# Fitting a helical minibinder to a bacterial DUF5615 domain

This site on a bacterial DUF5615 domain-containing protein posed a problem of mixed chemistry. Nonpolar side chains lay among arginines, a histidine and exposed backbone groups, so a binder had to cover greasy surface while compensating polar groups for the water they lost. All structures and binding effects described here were computed, and none was measured.

The target sequence was: MQFIVDESSGRAVVHYLRTAGHEVLAVAEAMPEANDRDILARAMSEGRILITNDKDFGELVFRSGQGHHGVVLLRLHAESPANRVRVLMGVLQRYADRLAGHFTVATEGGVRIRPTR

The starting minibinder, 73 residues long, was: MNEELLDEVIELLAEILDLLEDLKNSEEYKELRREMKEFARYFKKNKGEFTREEFKIFKTFLKSLFKELKKQQ

The binder met the target mainly through its second and third helices. At each step, a script made one or more substitutions in the incumbent, the best design up to that point.

## Step 1: E35Y

E35Y was likely a major setback. In the starting design, Glu35 on binder helix 2 lay against target Gly10, Arg11 and Pro81 and hydrogen-bonded to the backbone of Arg11 and Ala12. Those two residues begin a target helix, where free backbone NH groups and the helix dipole suit a carboxylate. The bulky, neutral tyrosine probably could not cap the helix in this way. The variant could not be placed reliably on the target, and the starting design was kept.

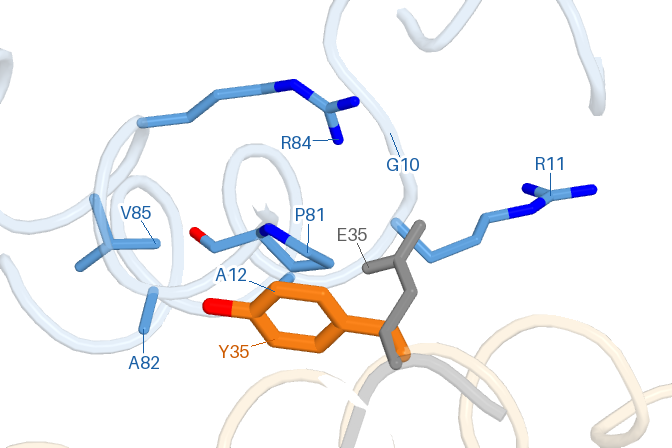
E35Y overlaid on the earlier pose, with the old side chain gray, the new one orange and target residues, including Gly10, Arg11, Ala12 and Pro81, blue. The close-ups each come from a single predicted structure, whose polar contacts are dashed; the discussion ignores those that don't recur across predictions.

## Step 2: L32F/E35D/I57Q

Carrying L32F/E35D/I57Q, the modelled complex appeared far less stable than the incumbent, and its geometry was uncertain. Binder Leu32 had rested against target Arg11 and His15, and Ile57 on helix 3 against target Met89. Aspartate kept the charge at position 35 but may have been too short to reach the target backbone. Extra bulk at 32 or polarity at 57 could also have hurt.

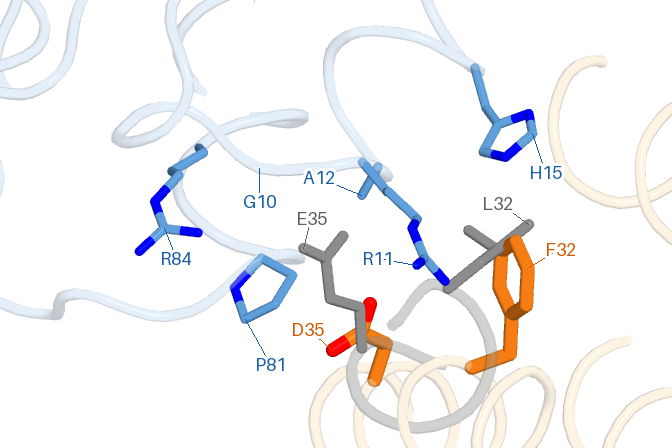
E35D and L32F beside target Gly10, Arg11, Ala12, His15 and Pro81.

## Step 3: E54D

The predicted binding verdict on E54D was steady. Glu54 on binder helix 3 had formed a salt bridge with target Arg86, and the shorter aspartate preserved it, suggesting that the flexible arginine could accommodate either length. Nearby contacts shifted in both directions: binder Tyr42 gained target Ala78 and Ser80, for example, while binder Phe39 lost Ala12 and Val85. With no clear benefit, the substitution was left behind.

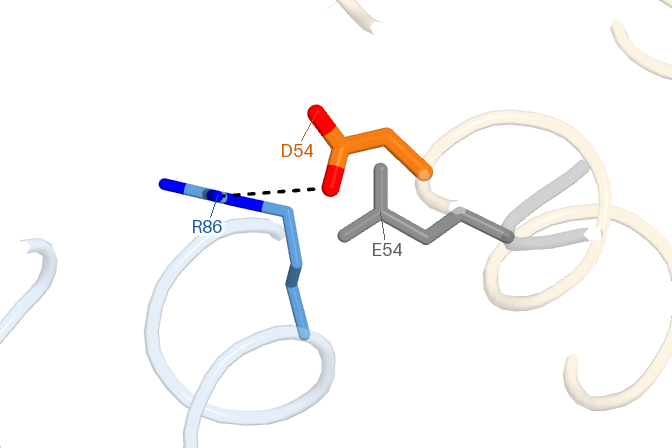
E54D next to target Arg86.

## Step 4: Y42D/F50L/F61M

For Y42D/F50L/F61M, computed binding went down sharply. Three aromatic rings disappeared together. Binder Tyr42 had contacted target Ala82 and hydrogen-bonded to Asn83, loop residue Phe50 had leaned on target Arg86, and Phe61 had covered target His15, Tyr16 and Thr19. Losing so much packing surface was a plausible cause, but no dependable complex emerged to show what the replacements did. The incumbent stood.

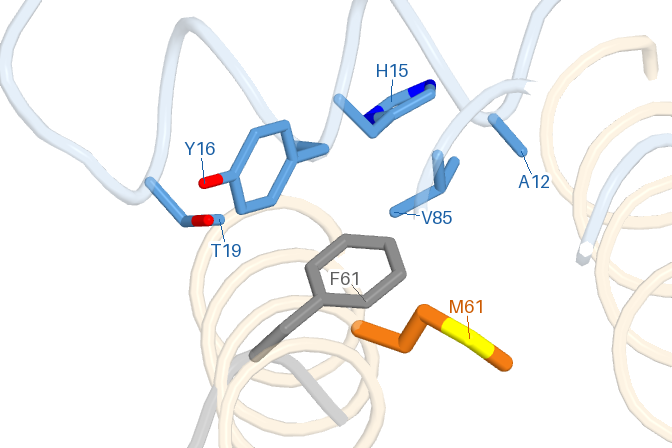
F61M superimposed on the earlier pose near target His15, Tyr16 and Thr19.

## Step 5: L65M

With L65M, the binder was expected to bind much less tightly. Leu65 on helix 3 had touched target His15, and methionine did too. Farther away, binder Glu31 lost contact with target Arg11, and the backbone of binder Glu49 lost its hydrogen bond to target Arg86. A more flexible side chain may have seated the binder less firmly, though the contacts did not readily explain so large a drop. Leucine stayed.

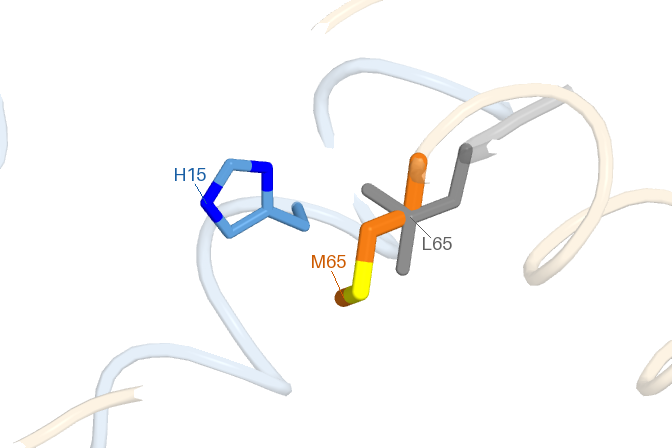
L65M alongside target His15.

## Step 6: S64R

S64R gave a better binder, by prediction. Ser64 on helix 3 had simply rested against target Thr19. Arginine kept that contact and added a hydrogen bond to the Thr19 backbone. Carbonyls near the end of a helix often lack partners, and a long, positively charged donor is well suited to reach one, which probably accounted for the gain. This variant became the incumbent.

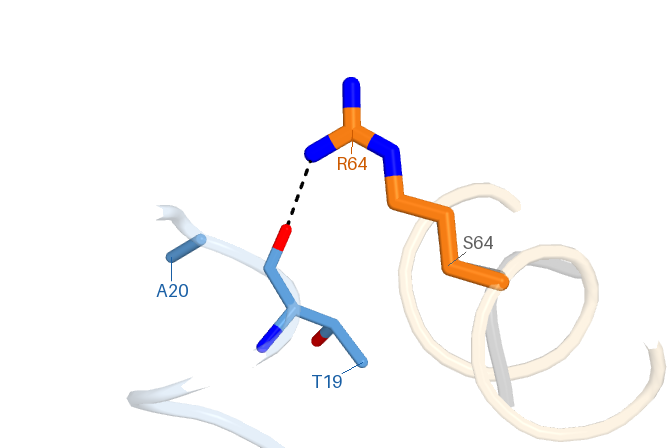
S64R with target Thr19 and Ala20.

## Step 7: E35T/I57L/F61I

E35T/I57L/F61I was likely a severe setback, and it yielded no trustworthy binding mode. Threonine lacked the charge and reach with which binder Glu35 had engaged the target backbone. Isoleucine at 61 replaced a flat ring beside target His15 and Tyr16, while leucine at 57 changed the shape presented to target Met89. Their effects could not be separated, and none was kept.

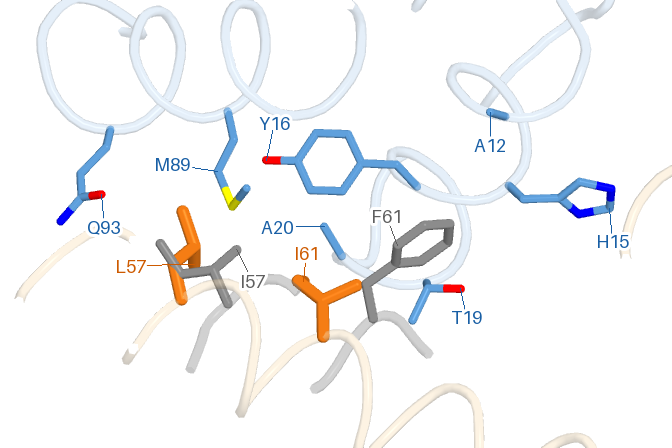
F61I and I57L near target His15, Tyr16, Thr19 and Met89.

## Step 8: F61M

Carrying F61M, the predicted complex appeared much less stable than the incumbent. This isolated one substitution from step 4. Methionine retained target Tyr16 and Thr19 and reached Ala12 and Val85, but it gave up His15. Binder Leu32 also lost His15, and binder Phe39 lost Val85.

New contacts from binder Ile57 to target Tyr16, and from binder Arg64 to the backbone of target Arg18, did not make up the difference. The rigid ring probably fitted this surface better than a flexible chain, even one touching additional residues. Phe61 stayed.

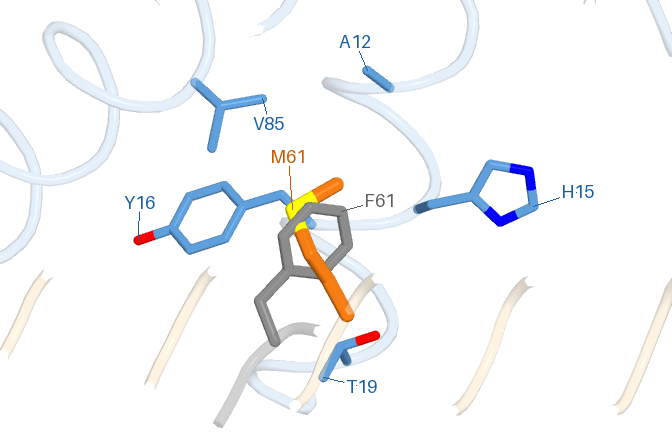
F61M among target Ala12, His15, Tyr16, Thr19 and Val85.

## Step 9: E28K/L32R/F50I

The computed verdict on E28K/L32R/F50I was that binding worsened greatly. In the incumbent, Glu28 only grazed target Arg11, while Leu32 lay against Arg11 and His15. Two new positive charges near that arginine may have repelled it, and the binder also lost the Phe50 ring beside target Arg86. Without a reliable model of the complex, both explanations remained tentative. The variant was dropped.

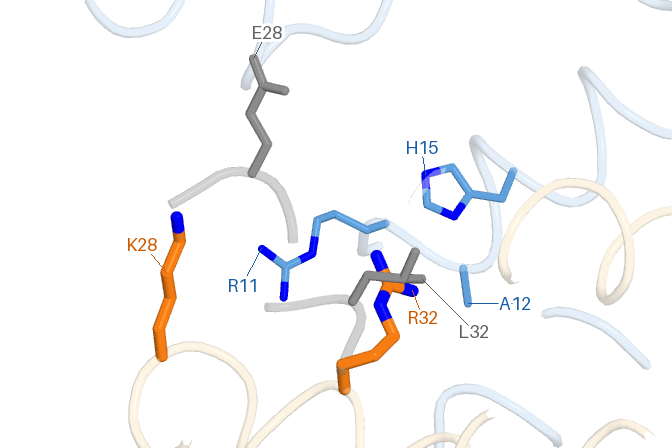
L32R and E28K beside target Arg11, Ala12 and His15.

## Step 10: F50V/E54D/I57L

For F50V/E54D/I57L, predicted binding fell steeply, and no convincing bound arrangement was found. Binder Phe50 and Glu54 had both contacted target Arg86, with Ile57 against neighbouring target Met89. E54D alone had been neutral in the starting design, so suspicion fell on the other substitutions or on the combination. The incumbent was unchanged.

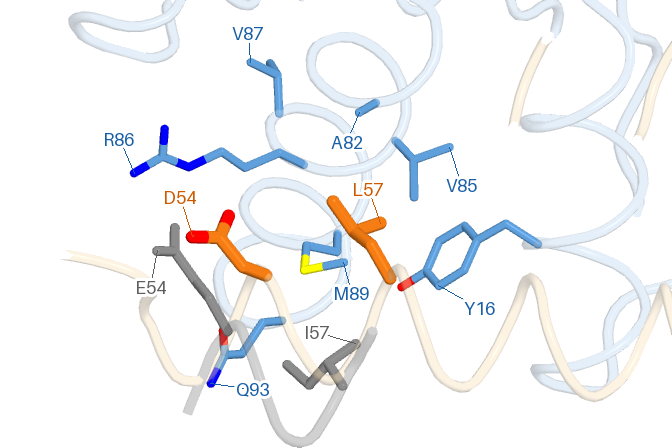
I57L and E54D laid over the earlier pose, with target residues including Tyr16, Arg86 and Met89.

## Step 11: F39L

With F39L, the binder was expected to hold the target far less tightly. Phe39 on helix 2 had spanned a nonpolar patch formed by target Ala12, Pro81, Ala82 and Val85. Leucine reached only Ala82. Hydrophobicity alone was apparently insufficient, since bridging the two target helices seemed to take the breadth of the ring. Phenylalanine was retained.

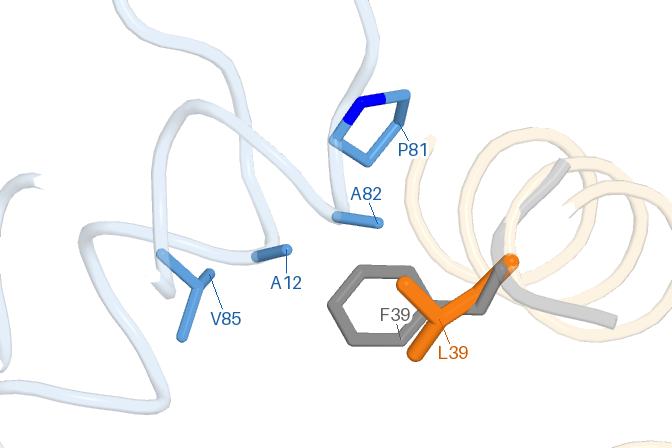
F39L with target Ala12, Pro81, Ala82 and Val85.

## Step 12: E35R/E49M/I57Y

E35R/E49M/I57Y gave a much worse binder in the prediction, with no well-defined placement. Arginine reversed the charge at binder position 35, which had faced backbone NH groups and target Arg11. Tyrosine added bulk where Ile57 had met target Met89. Binder Glu49 had bonded to target Arg86 through its backbone, which methionine could in principle still do. The charge reversal was a natural suspect, though it was not tested alone, and all three were discarded.

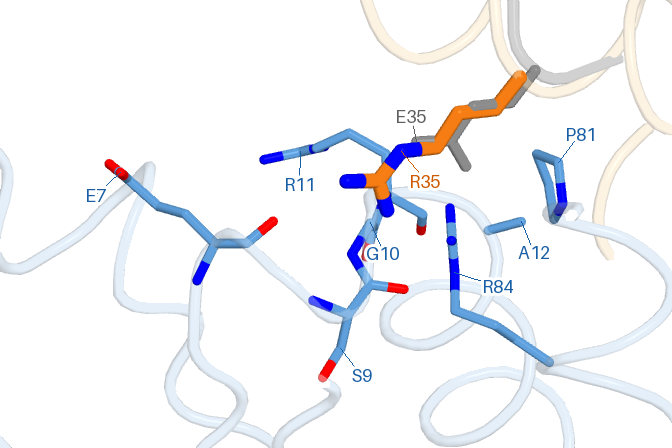
E35R overlaid on the earlier pose near target Gly10, Arg11, Ala12 and Arg84.

## Step 13: E35L

E35L was likely a large setback. Leucine offered nonpolar surface in place of the glutamate's contacts with target Gly10, Arg11 and Pro81, but its side chain could accept no hydrogen bonds, and the binder's position again became uncertain. Together with E35Y, this suggested that the carboxylate's bonds to the target backbone anchored the interface. Glu35 remained.

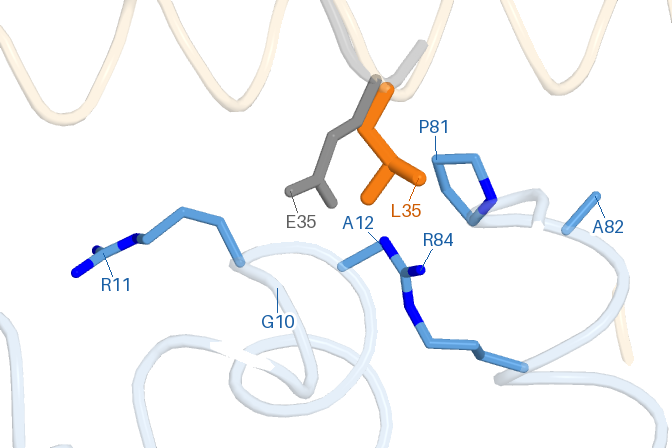
E35L superimposed on the earlier pose beside target Gly10, Arg11, Ala12 and Pro81.

## Step 14: M36I

Carrying M36I, the modelled complex appeared about as stable as the incumbent. Met36 on binder helix 2 had only brushed target Ala12, and isoleucine made no persistent target contact. Despite adjoining Glu35, this position seemed to contribute little to the interface. The substitution was not adopted.

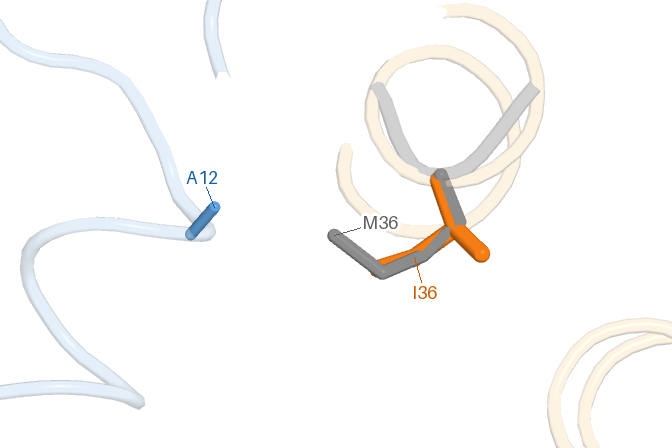
M36I near target Ala12.

## Step 15: F50V/R52Q/F58V

The predicted verdict on F50V/R52Q/F58V was improved binding. Val50 in the binder's loop still touched target Arg86, and position 52 had no lasting target contact before or after. On helix 3, Phe58 had contacted target Val85, Arg86 and Met89, whereas valine kept only Met89.

The new contacts appeared on helix 2, where binder Glu38 settled against target Ser80 and hydrogen-bonded to it and to the backbone of Ala82. Smaller side chains may have let the binder sit more snugly there, but no single substitution could be credited. F50V had also been part of the poor combination in step 10, a reminder that a group's result says little about each member. All three were carried into the new incumbent.

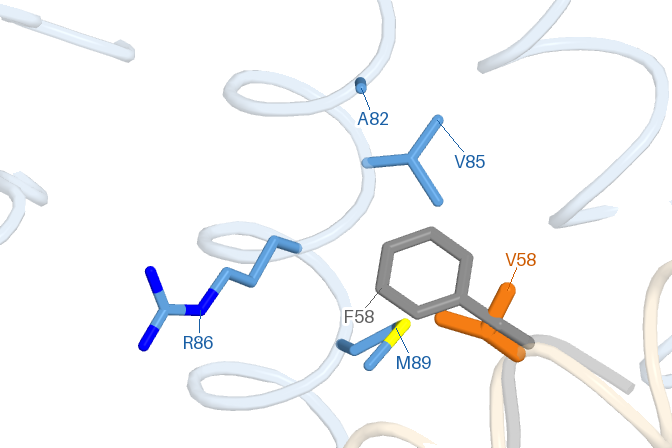
F58V with target Ala82, Val85, Arg86 and Met89.

## Step 16: E27K

For E27K, computed binding stayed about where it was. Neither glutamate nor lysine at this helix 2 position made a sustained target contact, which probably explained why a charge reversal was tolerated. Binder Phe61 picked up a contact with target Thr19 without evident benefit, and the incumbent was kept.

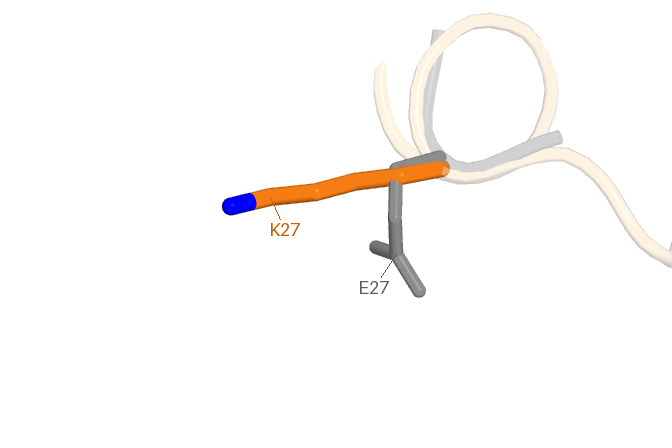
E27K, with no target residue close enough to be drawn.

## The final design and what the target wants

The best design came from step 15 and carried F50V/R52Q/F58V/S64R. It was predicted to bind far better than the start, with a confidently modelled interface.

Its sequence was: MNEELLDEVIELLAEILDLLEDLKNSEEYKELRREMKEFARYFKKNKGEVTQEEFKIVKTFLKRLFKELKKQQ

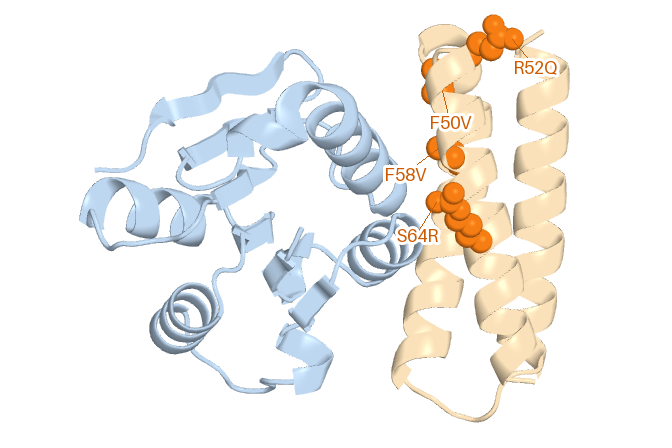
The whole final complex, with the target pale blue, the binder pale orange and side chains that differ from the start shown as orange spheres.

The predictions favored a binder that paired up with exposed backbone at the ends of target helices. Glutamate at binder position 35 capped target Arg11 and Ala12, and every variant that replaced it fared far worse. Binder Glu38 made a similar interaction at target Ser80 and Ala82, although it was never varied. Arginine suited position 64 better than serine, apparently by reaching the backbone of target Thr19.

For packing, the models favored phenylalanine at binder position 39, over the target's Ala12, Pro81, Ala82 and Val85 patch, and at 61, against target His15 and Tyr16. They also preferred leucine to methionine at 65. Either acidic residue served at 54, opposite target Arg86. Valines worked at 50 and 58 when introduced together with Gln52, so some rings were dispensable. Binder Leu32, Tyr42 and Ile57 changed only within unfavorable combinations, which made them sensible to keep without establishing their individual importance.

The predictions argued against replacing Glu35, against trading the rings at 39 and 61 for leucine and methionine respectively, and, less certainly, against bringing positive charge close to target Arg11.